Side-chain substitutions in a minibinder against a DUF3846 protein

The target is a DUF3846 domain-containing protein from Bifidobacterium, and the sequence used here may represent one domain of it.

Target sequence: MKAYVYDATTQQAHVEEFEPEGALRMLQTAVGGCVECCTPDMLRVRNIDMWVNEECLLLDDAPFAFTVLVNNHPVPVFGNAVFTRVDEQGDTVGLTDGDLAVLEHMLA

The site spans strands, helices and loops, with a hydrophobic patch beside several acidic side chains. The binder, a helical miniprotein of 78 residues, meets it mainly through its third helix.

Starting binder: QDLADRFARRARRERRLMNRKLTDPENRARAERFYRQLIDLVVQLAGTTDPEAAEEIAFKAKQGESRLIRFYFEVLDQ

All structures and effects described here are computed from models of the interface, not measured. Each variant is made from the incumbent, the best design so far, and compared with it. Substitutions always refer to the binder.

The first variant combines Phe59Tyr, Ser66Leu, Arg67Gln and Arg70Gln. Phe59 rests against target Ala23, Leu24, Leu27 and Trp51, while Arg67 hydrogen-bonds to the target backbone at Glu88 and Gln89. Ser66 hydrogen-bonds to target Asp49, with which Arg70 forms a salt bridge. The result is a large predicted loss of affinity, and the variant cannot be placed reliably. Depriving Asp49 of its partners may contribute, but no substitution is isolated.

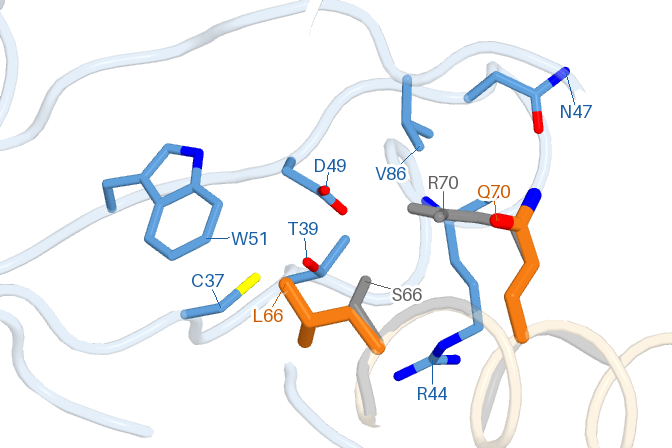
Arg70Gln and Ser66Leu overlaid on the earlier pose near target Arg44 and Asp49, with old side chains gray, new ones orange and target residues blue. Here and below, any dashes link polar atoms that lie close in one sampled model; the text counts only contacts that most of the models share.

Next come Glu55Arg, Lys62Arg, Ile69Val and Phe73His. Glu55 and Ile69 only graze the target. Lys62 lies against target Trp51, hydrogen-bonds to the Val35 backbone and pairs with Glu54, while Phe73 touches target Arg44 and Asn71. These changes are expected to reduce affinity, and the binding geometry becomes uncertain. Arginine preserves lysine's charge but might fit its niche less well; the other substitutions could equally be responsible.

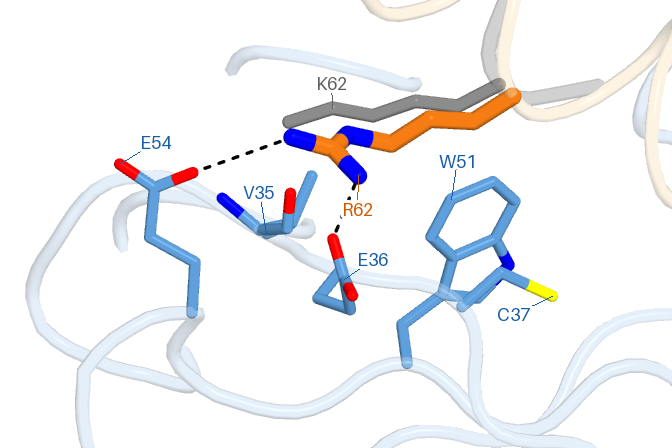
Lys62Arg near target Val35, Trp51 and Glu54.

Glu55Asp and Lys60Arg both conserve charge. Glu55 brushes target Leu24 and Gln28, and Lys60 has no persistent contact. The pair is expected to enhance affinity and becomes the incumbent. Asp55 brushes the same residues, Arg60 makes no lasting contact, and binder Glu56 loosens its contact with target Leu24. The contacts do not explain the gain.

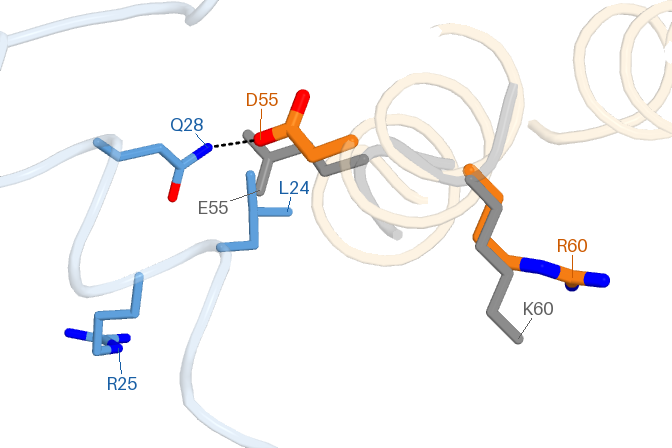
Glu55Asp and Lys60Arg, with target Leu24, Arg25 and Gln28.

Phe73Tyr adds a hydroxyl to the ring lying against target Arg44 and Asn71. Predicted affinity is essentially unchanged, so the incumbent stays. Tyrosine keeps the packing and hydrogen-bonds to Asn71, and binder Arg60 gains a salt bridge to target Asp91. Such bonds may do little more than replace interactions with water.

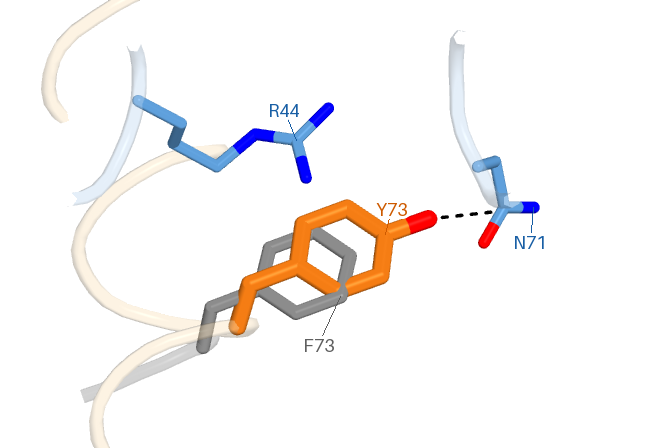
Phe73Tyr beside target Arg44 and Asn71.

Arg70Ser shortens a side chain that lies along target Arg44 and Asn47, hydrogen-bonds to the backbone of Arg44 and Ile48, and pairs with Asp49. This alone brings a large predicted loss, with no dependable binding geometry. Serine presumably lacks the reach and the charge to serve both the backbone carbonyls and the carboxylate.

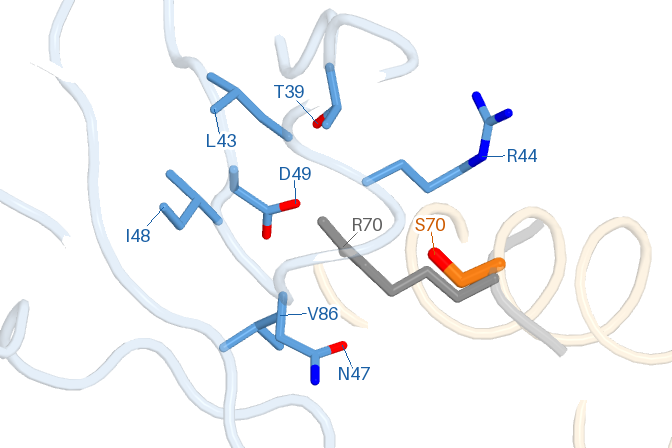
Arg70Ser overlaid on the earlier pose, among target Arg44, Ile48 and Asp49.

Another variant carries Arg10Lys, Gln63Pro, Ser66Arg and Arg70Glu. Arg10 skims target Glu36, Gln63 touches target Trp51 and hydrogen-bonds to Thr92, and Ser66 and Arg70 share target Asp49. Affinity is expected to fall sharply, and the model finds no convincing placement. Glutamate would face a like charge at Asp49, and proline could distort the third helix. Moving arginine to position 66 does not rescue this combination.

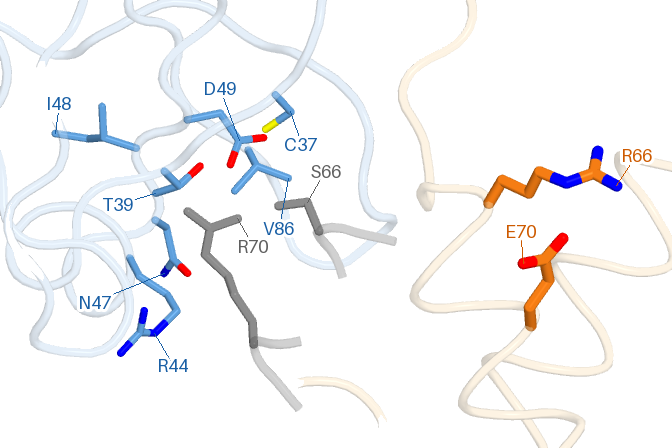
Arg70Glu and Ser66Arg overlaid on the earlier pose, near target Arg44 and Asp49.

Phe59Glu is paired with Arg67Ser. In the incumbent, Phe59 nestles among target Leu24, Leu27 and Trp51, and Arg67 leans on target Gln89. A large loss is predicted, and the binder's position is unresolved. Burying a carboxylate in a hydrophobic patch is costly, making Phe59Glu the likelier cause, although it is not tested alone.

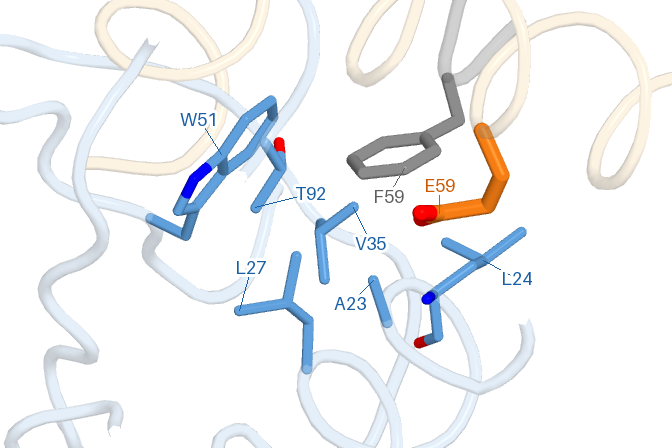
Phe59Glu overlaid on the earlier pose, beside target Leu24, Leu27 and Trp51.

Asp55Gln, Gln63Glu, Ser66Gly and Arg70Phe alter a glancing contact with target Leu24 and Gln28, the hydrogen bond to Thr92, and the links to Asp49. Together they are expected to reduce affinity greatly, leaving no trustworthy model of the complex. Phenylalanine offers bulk without arginine's charge or hydrogen-bond donors, and glycine may also destabilize the helix.

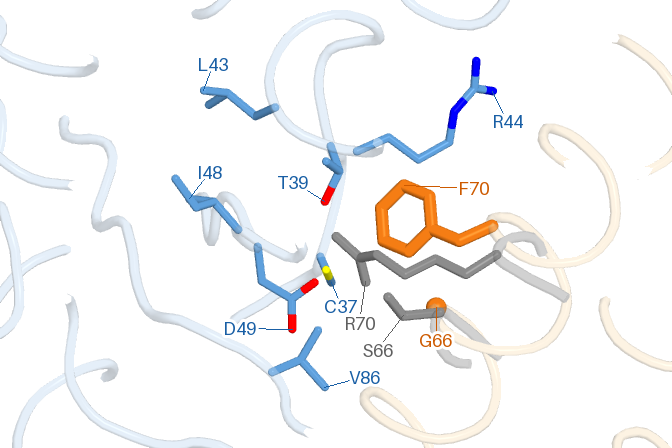
Arg70Phe and Ser66Gly near target Arg44, Ile48 and Asp49.

The next variant joins Ala31Val and Val43Asp, at second-helix positions without lasting target contacts, to Arg70Asn and Phe73Tyr. Arg70 and Phe73 both touch target Arg44, with Arg70 also bridging to Asp49. The outcome is a predicted loss. Tyr73 again bonds to target Asn71 and binder Arg67 meets target Gly90, but Asn70 retains only the packing against Arg44. Its missing salt bridge and backbone bonds plausibly account for the decline, though the second-helix changes could affect the fold.

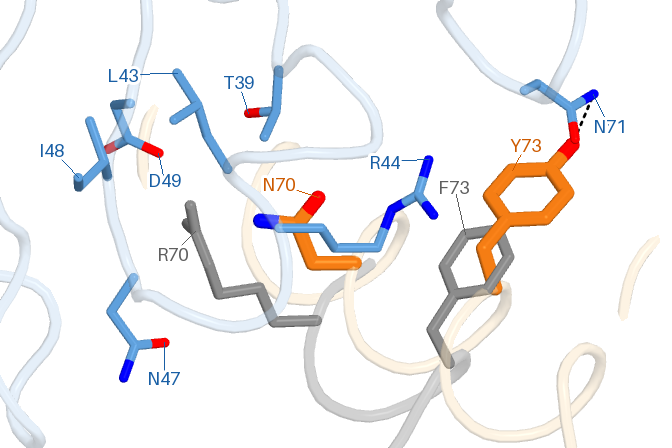
Arg70Asn and Phe73Tyr with target Arg44, Asp49 and Asn71.

Arg70Asn appears again with Gln63Lys, so the residue paired with target Asp49 changes along with the one touching Trp51 and Thr92. Here the predicted loss is large, and no reliable placement emerges. Since the previous variant stayed in position with Asn70, lysine at 63 may add a penalty, though the accompanying substitutions differ.

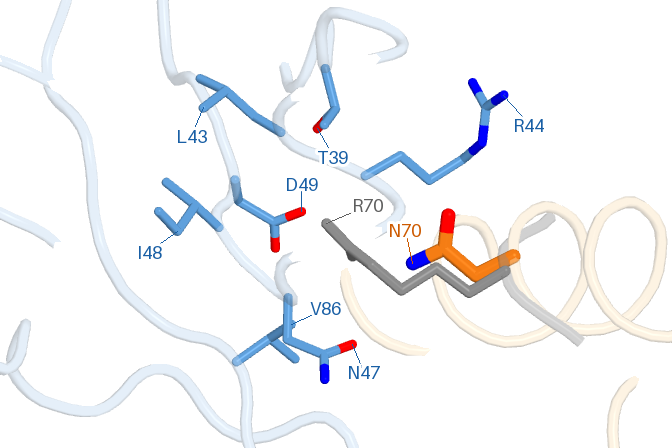
Arg70Asn overlaid on the earlier pose, near target Arg44, Asn47 and Asp49.

Leu3Arg, Leu17Asp and Met18Ile change first-helix residues with no steady target contact, and accompany Phe73Tyr beside target Arg44 and Asn71. This combination is expected to enhance affinity, and all four substitutions enter the incumbent. Tyr73 bonds to Asn71, while the other three still make no lasting contact. Binder Arg10 now forms a salt bridge with target Glu36, and Arg67 bonds to the target backbone at Glu88. Because Phe73Tyr alone was neutral, the first-helix changes probably contribute, perhaps by adjusting how that helix sits.

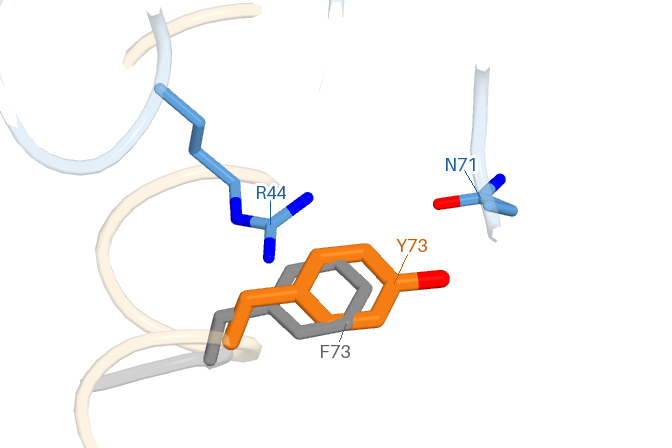
Phe73Tyr against target Arg44 and Asn71.

Arg10Ala removes the side chain now paired with target Glu36. Affinity is expected to drop. Alanine makes no contact, and binder Arg67 loses its bond to target Glu88, although Arg60 gains a bridge to target Asp91 and Arg70 a bond to the Ile48 backbone. The Arg10 bridge therefore appears useful, possibly because it also offsets repulsion between target Glu36 and nearby binder Glu65.

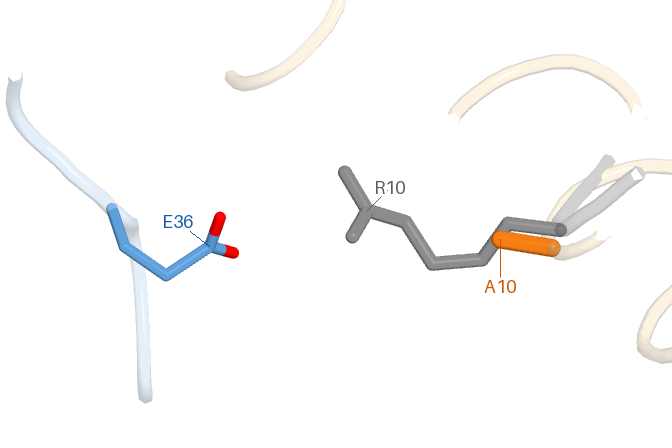
Arg10Ala and target Glu36.

Arg10Gln and Arg67Phe replace the partner of target Glu36 and the residue touching target Glu88 and Gln89. The predicted loss is large. Gln10 makes no stable contact, Phe67 settles against target Glu88 and Gly90, and binder Arg70 adds contacts with target Ile48 and Val86. The lost bridge probably explains part of the decline, and the greater penalty than with Arg10Ala suggests that an aromatic ring may suit this polar edge poorly.

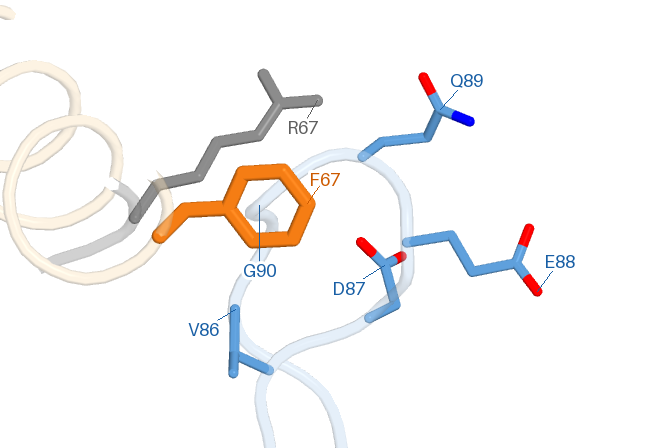
Arg67Phe beside target Glu88, Gln89 and Gly90.

In the variant bearing Glu56Asn and Arg70Val, one original residue merely grazes target Leu24, while the other engages target Arg44, Asn47 and Asp49. Affinity is expected to decline steeply, and the binding arrangement is uncertain. Short, nonpolar valine cannot reproduce arginine's polar bonds, making it the more probable cause.

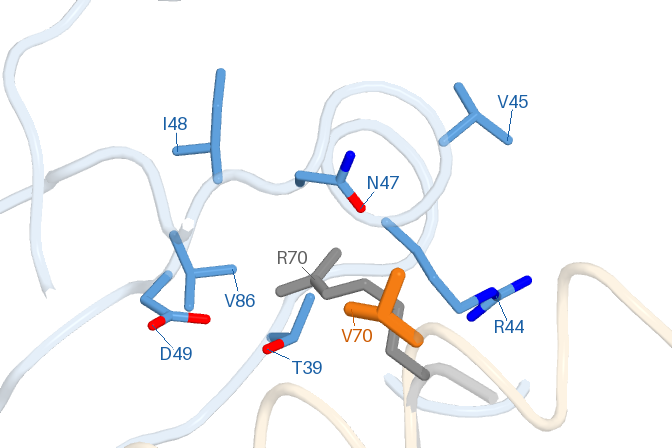
Arg70Val near target Arg44, Asn47 and Asp49.

Arg10Asn with Gln63Ser changes the partner of target Glu36 and the residue spanning target Trp51 and Thr92. A loss of affinity is predicted. Asn10 makes no lasting contact. Ser63 keeps a bond to Thr92 and adds one to the target's Gly90 backbone, but leaves Trp51. Binder Phe59 gains contact with Thr92, and Arg67 shifts into a salt bridge with target Glu88. Since removing Arg10 alone is also unfavorable, the effect of Ser63 remains unclear.

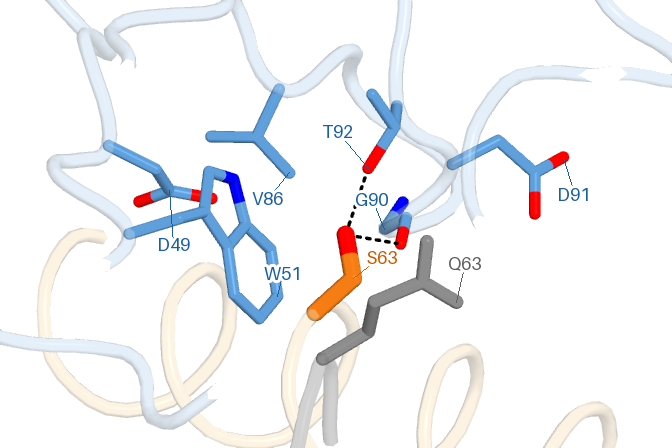
Gln63Ser with target Trp51, Gly90 and Thr92.

Glu56Lys and Phe59Met reverse a charge at the fringe of target Leu24 and replace the ring lying among target Leu24, Leu27 and Trp51. They produce a large predicted loss, with no well-defined placement. Methionine is hydrophobic, but its flexible chain may substitute poorly for a flat ring. The charge reversal could also contribute.

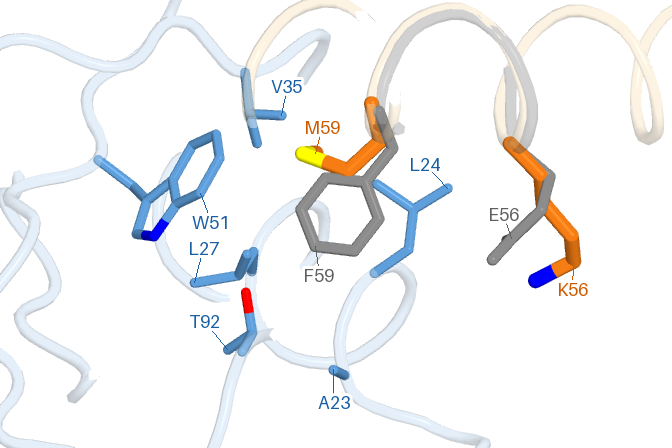
Phe59Met and Glu56Lys overlaid on the earlier pose, near target Leu24, Leu27 and Trp51.

Arg67Ala trims a side chain that hydrogen-bonds to the target backbone at Glu88 and rests on Gln89. It is expected to enhance affinity and joins the incumbent. Alanine has no steady target contact, so the contacts alone do not explain the gain. Arginine's partners varied between models, suggesting that they may not have repaid the cost of ordering a long side chain, whereas alanine is compact and favors a helix.

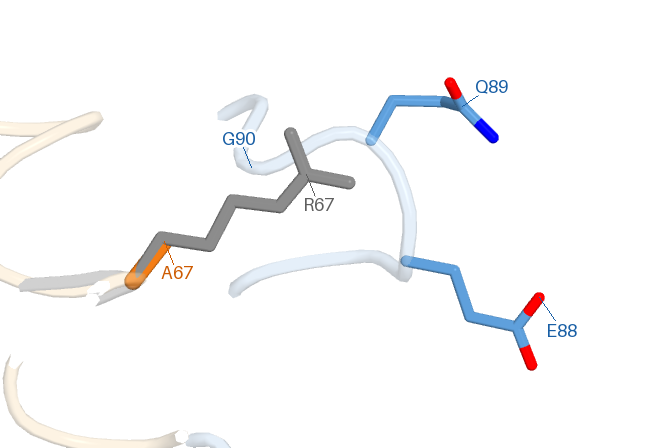
Arg67Ala beside target Glu88, Gln89 and Gly90.

Arg70Gly removes the side chain that lies along target Arg44 and Asn47, bonds to the Arg44 backbone and pairs with Asp49. The predicted loss is large, and the binder can no longer be positioned with confidence. As with serine, the missing reach and charge are the likely reason, perhaps compounded by glycine's flexibility.

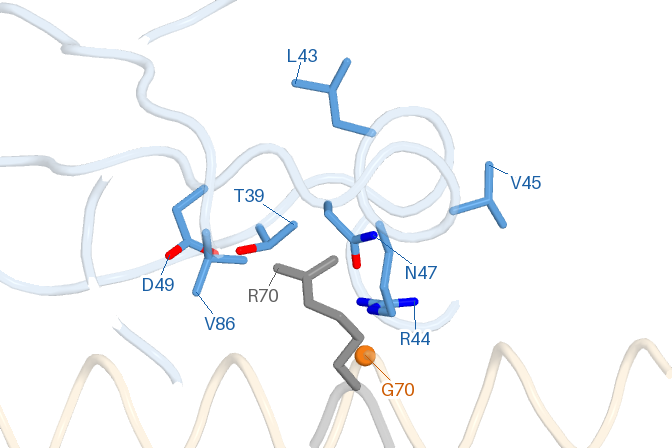
Arg70Gly near target Arg44, Asn47 and Asp49.

The best design overall is thus the Arg67Ala variant, which also carries Leu3Arg, Leu17Asp, Met18Ile, Glu55Asp, Lys60Arg and Phe73Tyr. It shows a large predicted gain in affinity over the start, with a confidently modelled interface.

Final binder: QDRADRFARRARRERRDINRKLTDPENRARAERFYRQLIDLVVQLAGTTDPEAADEIAFRAKQGESALIRFYYEVLDQ

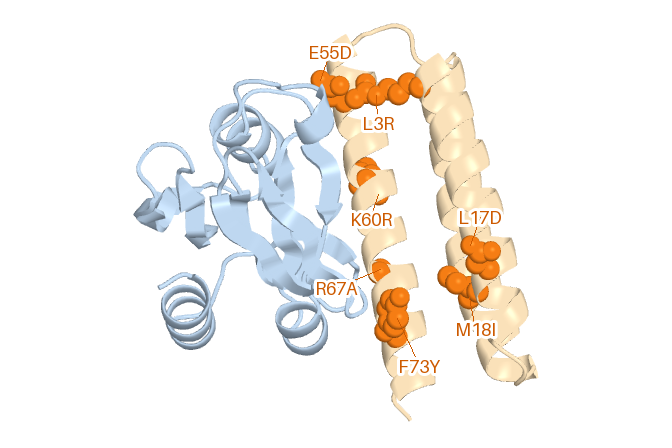
The final complex, with the target pale blue, the binder pale orange and side chains that differ from the start shown as orange spheres.

For this target, the predictions favor a helix that presents a long, positively charged side chain at position 70, reaching target Asp49 and the Arg44 backbone. Every variant lacking Arg70 fares worse. They also favor Arg10 opposite target Glu36. Phe59 appears suited to the patch of target Leu24, Leu27 and Trp51, although its replacements were tested only in combination. The same caution applies to keeping the polar supporting residues: Lys62 for target Val35 and Glu54, Gln63 for Trp51 and Thr92, and Ser66 for Asp49. Position 73 accepts phenylalanine or tyrosine against target Arg44 and Asn71, while position 67 does best with a small alanine. The models argue against shortening or neutralizing Arg70 or Arg10, placing charge in the hydrophobic patch, and adding aromatic bulk at 67.